Biochemist: The target is tRNA-uridine aminocarboxypropyltransferase from Vibrio.

Target sequence: MRVHAVHQLVEYRLSQATKPFSARGSKVERCPYCRIARTYCICAHQPDPTAGFAILLLYSDNEVLKPSNTGRLIADVCSEAYAYQWSRTEPDTNMLSLLQNPSYQPILVFPESYLFDSNDLVPDDKPTFIQDKIPLFIFLDASWREARRIYRKSEYLHHLPVISIQPEKISEYVMRKSDQEQHLATCEVAALVLQEFDMNEVSLKLQAWFEVFKESYMLSKTREKRDFSRPILTQYLSDSKVEK

Starting minibinder sequence: GDDEEYYSEIGMDILEAAKRNDKEEVKRLLEIAKGRNEEILEKILKELEENKDDPKALKEKYKKLSKEEKVLLFELYLAYRQNPELFEEIFKER

A model of the two together, with the target as the first chain:
């Protein structure tokens, strides 16, 4: 299993927390990497990372610590993943240096409707890739209210090109997704962004990995509604053997 | 400042109510904002109503506003775009 920046950020944040809950016999312990119950850990099946794009995850509050966080899944499929805790007053200098790295073309993934004063009100088409640069997709991994606060208070984001997923693409995705959630998880937004940039193979890899994650995460919650045959994982493993 | 945070928070509440098509909640929240500063609310509602269909004109008005007025206009514009018919009804009732 490959360790990446989100795993390292989780490890750091857990080391700074007050007494973590790890009582024996009273609760199932979670894997420190996938954050699923150790019995149903999926780390042995982590997909091979894809090169040719990079991601930066800016985390608010305790989002990175949530077992349900899906930003971690994007880093599982991306060979160049960066993750930082957002600070209103003291942004990480390494994060700021990353945004100025000439090998990267930073692109903020953010609803265009929330950008009244940052760019022209006459929207451009999606950003044009600069030849010989790696796109660096930036996700504000937070609730929609917190993401808006992060953007408003983070001047270093205000001049960046922005991409948002068109409402019709969201509607099409929602109609065919496997669950009933109307709001897209961070990794689902990432999968749609990757499709917009013709990175369909890694987008499908991420979507398949998310299905495995959802199934395995639900096994940690209640025994009465759990399918212990794990049909999603079984199908995923069958598909992976064909590729190998 | 404190006023910027206030208008950002109540604006996000108004946006959520607009998404639910909850006209009575939008009206209630606008009355709360009016209670805090009637002059600012009425000024910004007027700017929105007059310029809602002309983004360039709205942007020019926006540039001349104070920081808290900018936040309020921005939030009400987002809510308007989410549910224009709800806001048209509110404007007619005024």
């Amino acid at each position: 299993m490959r360790v990446h920046a989100v795993h390292q950020l989780v490890e750091y944040r857990l080391s700074q927390a007050t007494k973590p809950f790890s009582a024996r016999g009273s609760k199932v312990e979670r894997c420190p990497y996938c954050r699923i119950a150790r019995t149903y850990c999926i780390c042995a099946h982590q997909p091979d990372p894809t090169a040719g794009f990079a991601i930066l995850l800016l985390y608010s509050d305790n989002e990175v610590l949530k077992p349900s966080n899906t930003g971690r899944l994007i880093a599982d499929v991306c060979s160049e993943a960066y993750a930082y805790q957002w600070s209103r007053t003291e942004p990480d200098t390494n994060m700021l240096s990353l945004l100025q790295n000439p090998s990267y073309q930073p692109i903020l993934v953010f609803p265009e409707s929330y950008l009244f004063d940052s760019n022209d009100l006459v929207p451009d088409d999606k950003p044009t890739f600069i030849q010989d640069k790696i796109p660096l997709f930036i996700f504000l991994d937070a609730s929609w209210r917190e993401a808006r606060r992060i953007y408003r208070k983070s001047e270093y984001l205000h001049h960046l090109p922005v991409i948002s997923i068109q409402p019709e693409k969201i509607s099409e995705y929602v109609m065919r997704k496997s669950d009933q959630e109307q709001h897209l998880a961070t990794c689902e937004v990432a999968a749609l962004v990757l499709q917009e940039f013709d990175m369909n193979e890694v987008s499908l890899k991420l979507q398949a990995w998310f299905e495995v994650f959802k199934e395995s995460y639900m096994l940690s919650k209640t025994r009465e509604k759990r399918d212990f045959s794990r049909p999603i994982l079984t199908q995923y493993l069958s598909d992976s053997k064909v590729e190998k | 400042g404190d006023d910027e945070e206030y208008y950002s928070e109540i604006g996000m509440d108004i946006l959520e109510a607009a998404k639910r098509n909850d006209k009575e909640e939008v009206k209630r929240l606008l009355e709360i904002a009016k209670g805090r500063n009637e002059e600012i609310l009425e000024k910004i509602l007027k700017e929105l109503e007059e310029n809602k269909d002309d983004p360039k004109a709205l942007k020019e008005k926006y540039k001349k506003l104070s920081k808290e007025e900018k936040v309020l206009l921005f939030e009400l514009y987002l809510a308007y775009r989410q549910n224009p018919e709800l806001f048209e009804e509110i404007f007619k009732e005024r």

All structures and effects on binding here are computer predictions, not measurements.

What does E16Y do?

Structural biologist: The binder's E16, in helix 1, lies against the target's W144 and hydrogen-bonds to it. With tyrosine, predicted affinity falls. No reliable bound arrangement emerges, so loss of that hydrogen bond is only a possible cause.

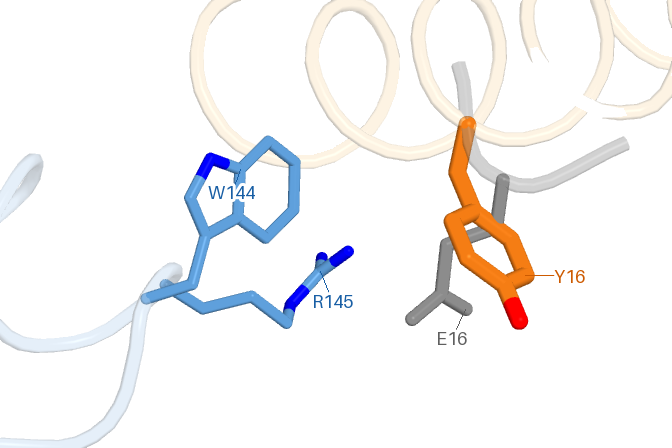
E16Y near target W144 and R145, with the old side chain gray, the new one orange and target residues blue. In every panel, a dashed line is a polar contact in that particular model; the text counts only contacts that most of the models share.

Biochemist: What about K59E, in helix 4?

Structural biologist: K59 grazes the target's F116, N119, D120 and L121. Reversing its charge makes predicted affinity fall sharply. The binder's placement becomes uncertain, but glutamate may be repelled by D120 and the nearby target D117.

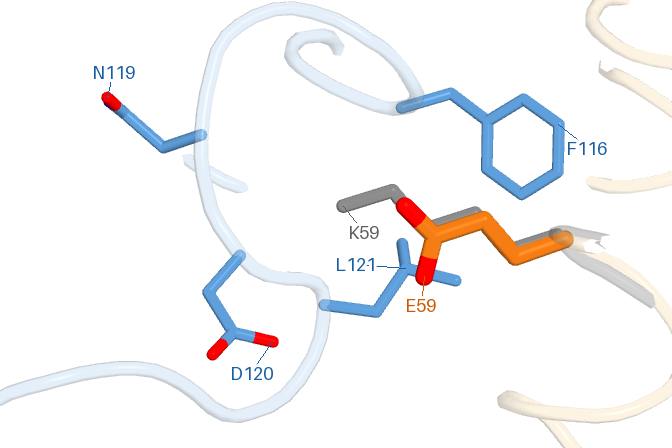
K59E overlaid on the earlier pose, beside target F116, N119, D120 and L121.

Biochemist: And Y62I together with E75L?

Structural biologist: Y62 rests on target F116 and D117 and hydrogen-bonds to the latter, while E75, in helix 5, forms a salt bridge with target R148. Predicted affinity falls a long way, leaving no dependable complex. Neither replacement can make those polar bonds, though this design cannot apportion the blame.

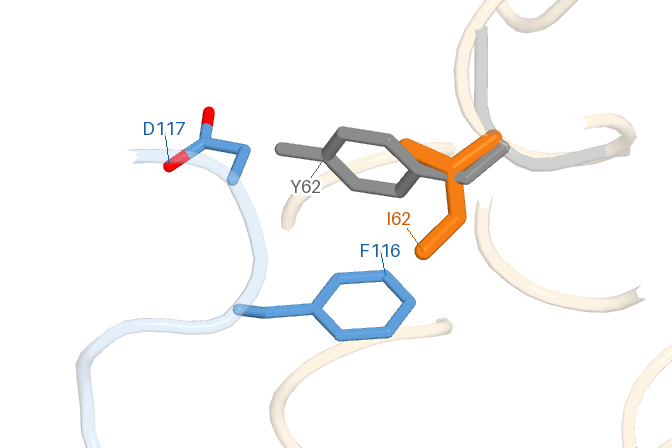
Y62I overlaid on the earlier pose, with target F116 and D117.

Biochemist: How do L15P and Y77F fare together?

Structural biologist: L15 brushes target W144 and R148, and Y77 sits against target F116. There is a large fall in predicted affinity, and the new contacts are unclear. Proline lacks the backbone NH that helical hydrogen bonding needs and may distort helix 1, but losing the tyrosine hydroxyl could also matter.

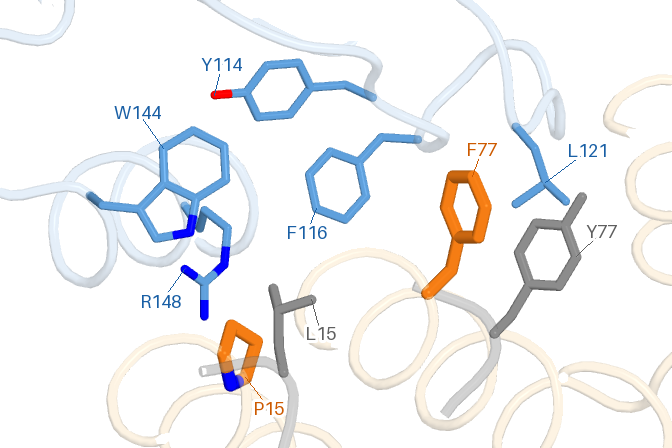
L15P and Y77F among target Y114, F116, W144 and R148.

Biochemist: What happens with F74L?

Structural biologist: F74 nestles against the target's Y114 and F116. Predicted affinity holds about level. Leucine keeps only the Y114 contact, which suggests the binder's ring is dispensable here. The starting sequence remains the best design so far.

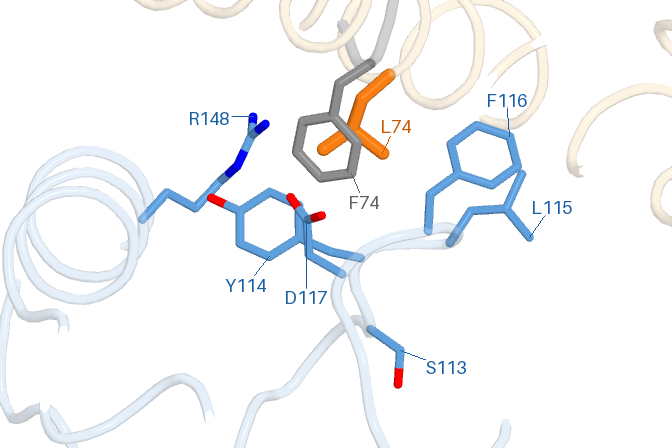
F74L beside target Y114 and F116.

Biochemist: And P55F?

Structural biologist: P55, in helix 4, has no consistent contact with the target. Predicted affinity falls with phenylalanine. There is no trustworthy pose, and the contacts offer no explanation.

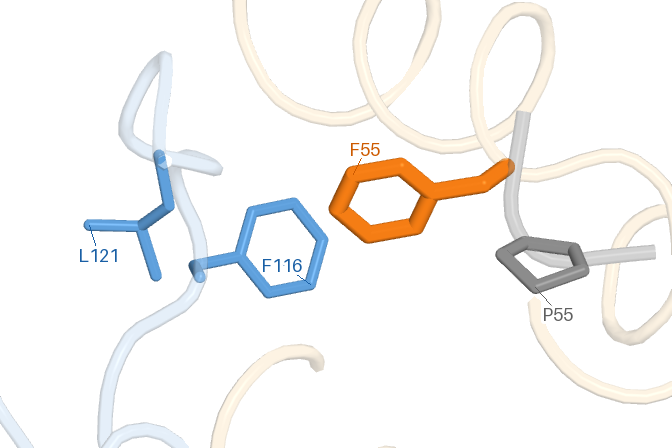
P55F with target F116 and L121.

Biochemist: What does E9F do?

Structural biologist: E9 forms salt bridges with target R145 and R149, plus a backbone hydrogen bond with R145. Predicted affinity falls steeply. The binder cannot be placed reliably, plausibly because an uncharged ring leaves those arginines without this acidic partner.

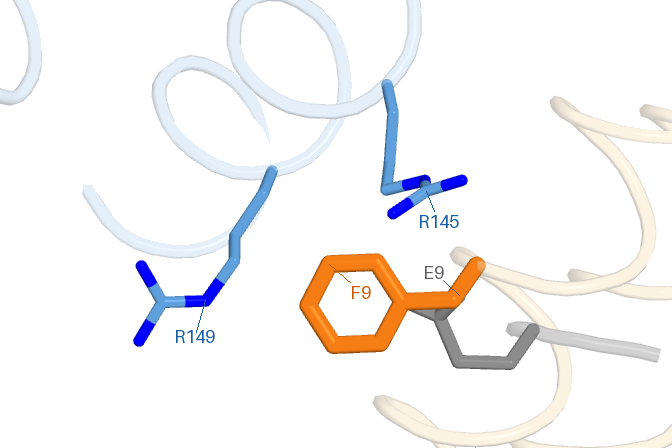
E9F beside target R145 and R149.

Biochemist: Back at position 55, what about P55Y?

Structural biologist: This again replaces a proline with no lasting target contact, and predicted affinity is essentially unchanged. Tyrosine reaches target L115 and F116 without evident benefit, so it is not kept. Its hydroxyl might suit a partly exposed site better than phenylalanine's bare ring.

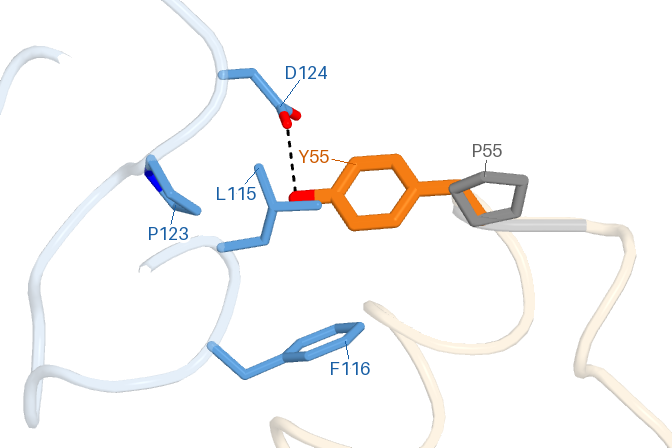
P55Y near target L115 and F116, with the old binder overlaid on the new pose.

Biochemist: Suppose E9F is combined with L78E?

Structural biologist: E9 pairs with target R145 and R149, while L78 skims target S113, Y114 and R148. Predicted affinity falls heavily, and no convincing complex appears. E9F alone already carries a large penalty, so this says little about glutamate at 78.

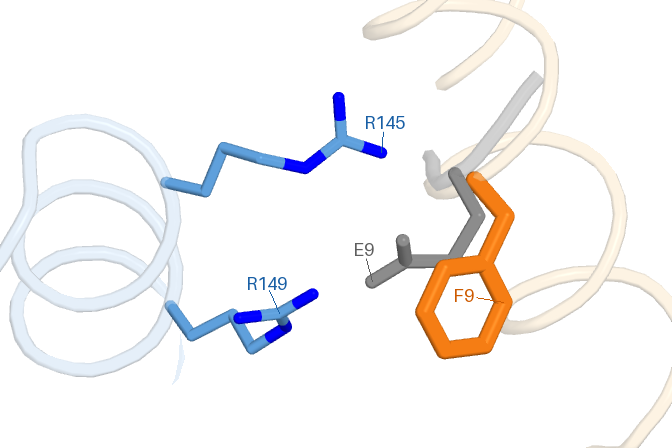
E9F overlaid on the earlier pose, with target R145 and R149.

Biochemist: And L78F alone?

Structural biologist: The leucine makes only glancing contact with target S113, Y114 and R148. Here predicted affinity falls. The geometry is uncertain, but a larger, rigid ring may crowd this spot.

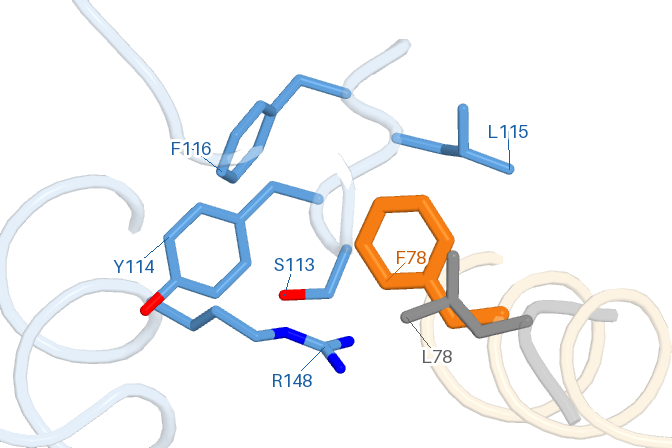
L78F near target S113, Y114 and R148.

Biochemist: How does L15Y compare?

Structural biologist: L15 only just reaches target W144 and R148. Predicted affinity hardly moves. Tyrosine settles against both, and the binder's M12 gains contact with target R149, so more contact need not mean a better design. The starting sequence is still the best design so far.

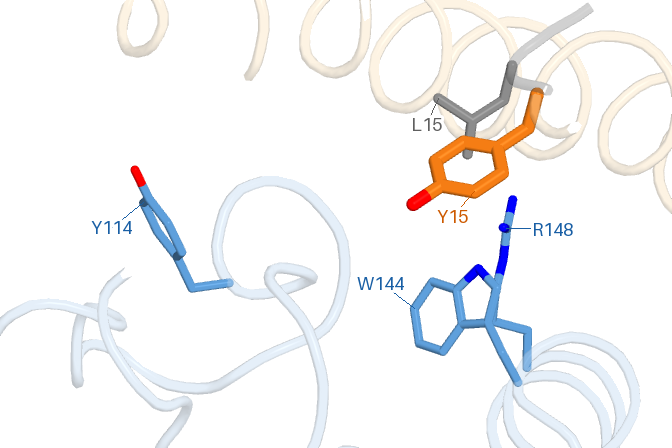
L15Y with target Y114, W144 and R148.

Biochemist: What about S8F with F74K?

Structural biologist: S8, in helix 1, lightly touches target R152, and F74 lies against target Y114 and F116. Predicted affinity rises greatly, making this the best design so far. F8 spreads across target R148, R149 and R152, while K74 rests on F116 and hydrogen-bonds to its backbone. The binder's M12 also gains contact with R149, and its E16 loses the hydrogen bond to target W144.

Arginines offer flat charged ends and hydrocarbon stems that can cradle a ring, and lysine can donate a hydrogen bond to a loop carbonyl. Either change could be responsible, and both carry forward.

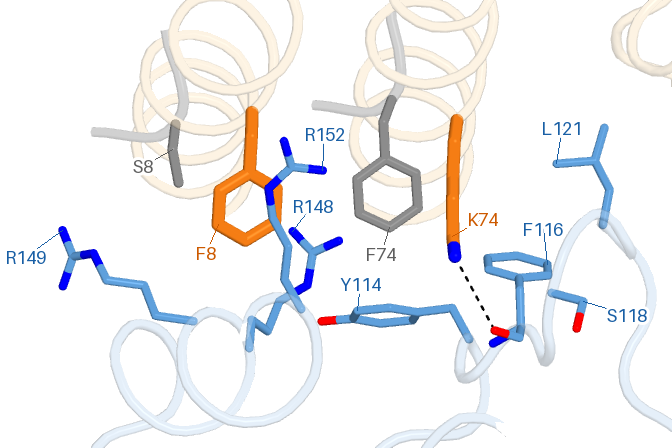
S8F and F74K with target Y114, F116, R148, R149 and R152.

Biochemist: On that background, what does E16W do?

Structural biologist: E16 now leans on target R145 and forms a salt bridge with it. Tryptophan brings a rise in predicted affinity and is kept. It lies against target W144, and contact between the two broad rings may outweigh the lost charge pair. Tyrosine's smaller ring might do this less well, although it also replaced a glutamate with different contacts.

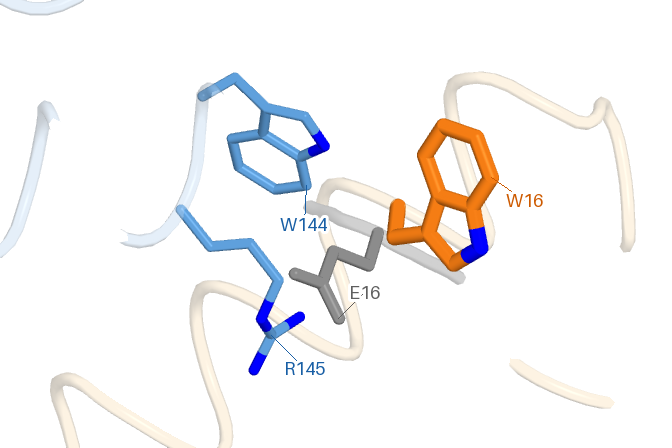
E16W beside target W144 and R145.

Biochemist: And L78V?

Structural biologist: In the best design so far, L78 sits against target Y114. Predicted affinity rises, so valine stays. It preserves that contact, and the binder's R81 now meets target S113. A shorter side chain may let helix 5 sit closer, which would also fit the fall with bulky phenylalanine.

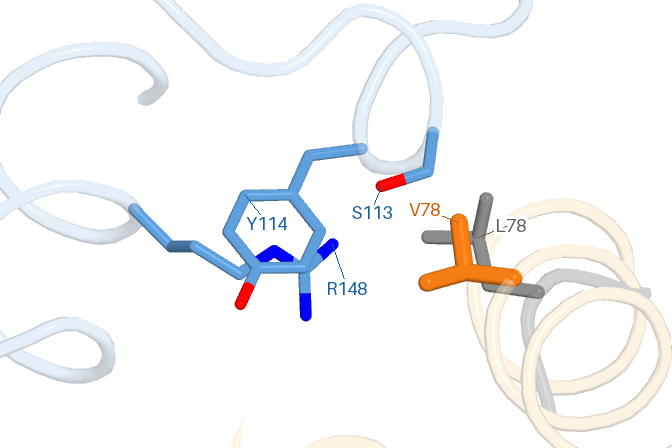
L78V near target S113, Y114 and R148.

Biochemist: What does E75L do without Y62I?

Structural biologist: E75 still forms its salt bridge with target R148. Predicted affinity falls sharply, with no well-defined pose, and glutamate is retained. Leucine probably leaves that arginine's charge uncompensated within the interface.

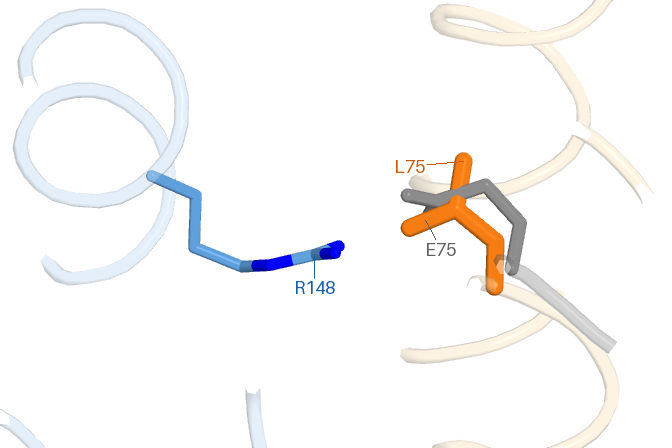
E75L overlaid on the earlier pose, beside target R148.

Biochemist: How does L15Y fare in the best design so far?

Structural biologist: L15 is now tucked against target Y114 and W144. The change produces a large fall in predicted affinity. Tyrosine keeps only W144, the binder's K19 loses its hydrogen bond to Y114, and its R81 parts from target S113, although its E9 gains a salt bridge with target R145. Tyrosine was tolerated when this position made only loose contact, so the closer fit may now leave it too little room.

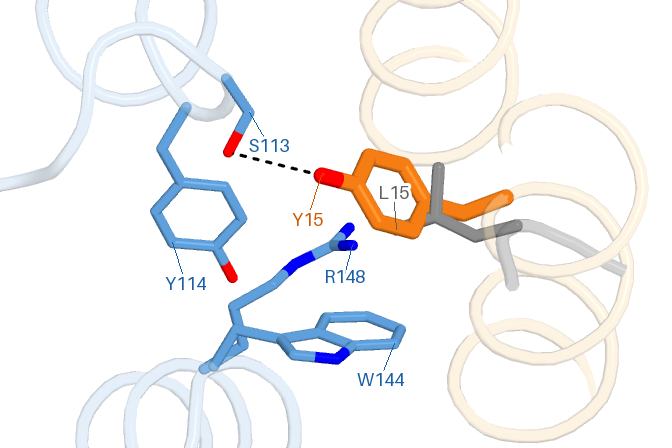
L15Y among target S113, Y114, W144 and R148.

Biochemist: Which design ranks highest overall?

Structural biologist: The one carrying S8F, E16W, F74K and L78V. Its predicted affinity is far above the starting design's, and its interface is modelled with confidence.

Its sequence is: GDDEEYYFEIGMDILWAAKRNDKEEVKRLLEIAKGRNEEILEKILKELEENKDDPKALKEKYKKLSKEEKVLLKELYVAYRQNPELFEEIFKER

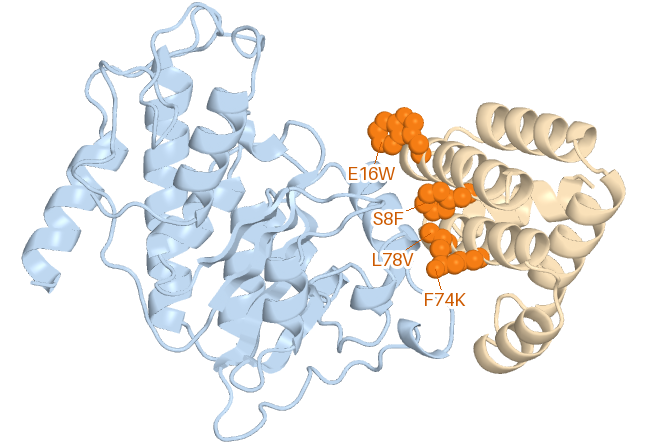
The whole final complex, with the target pale blue, the binder pale orange and side chains that differ from the start as orange spheres.

Biochemist: So what does this target want from a binder?

Structural biologist: Against the target's basic helix, the predictions favor acids interspersed with nonpolar side chains. Binder E5 pairs with target R152 and K153, E9 with target R149, D13 with target R145, and E75 with target R148. Single changes support the acids at 9 and 75 most directly. Among them, aromatic F8 covers arginines, while binder M12, L15, W16 and K19 gather around target W144.

The other patch calls for close packing and hydrogen-bond donors. Binder L58, Y62, K74 and Y77 surround target F116, K59 lies against target D117 and L121, and compact V78 meets target Y114. K19 hydrogen-bonds to that tyrosine, and binder R81 to the backbone of target S113 and L115.

The predictions argue against hydrophobic replacements at binder positions 9 and 75, negative charge at 59, phenylalanine at 55 or 78, tyrosine at 15 once that site is snug, and probably proline within helix 1. They also favor judging each change in its current surroundings, since one tolerated in one design can be costly in another.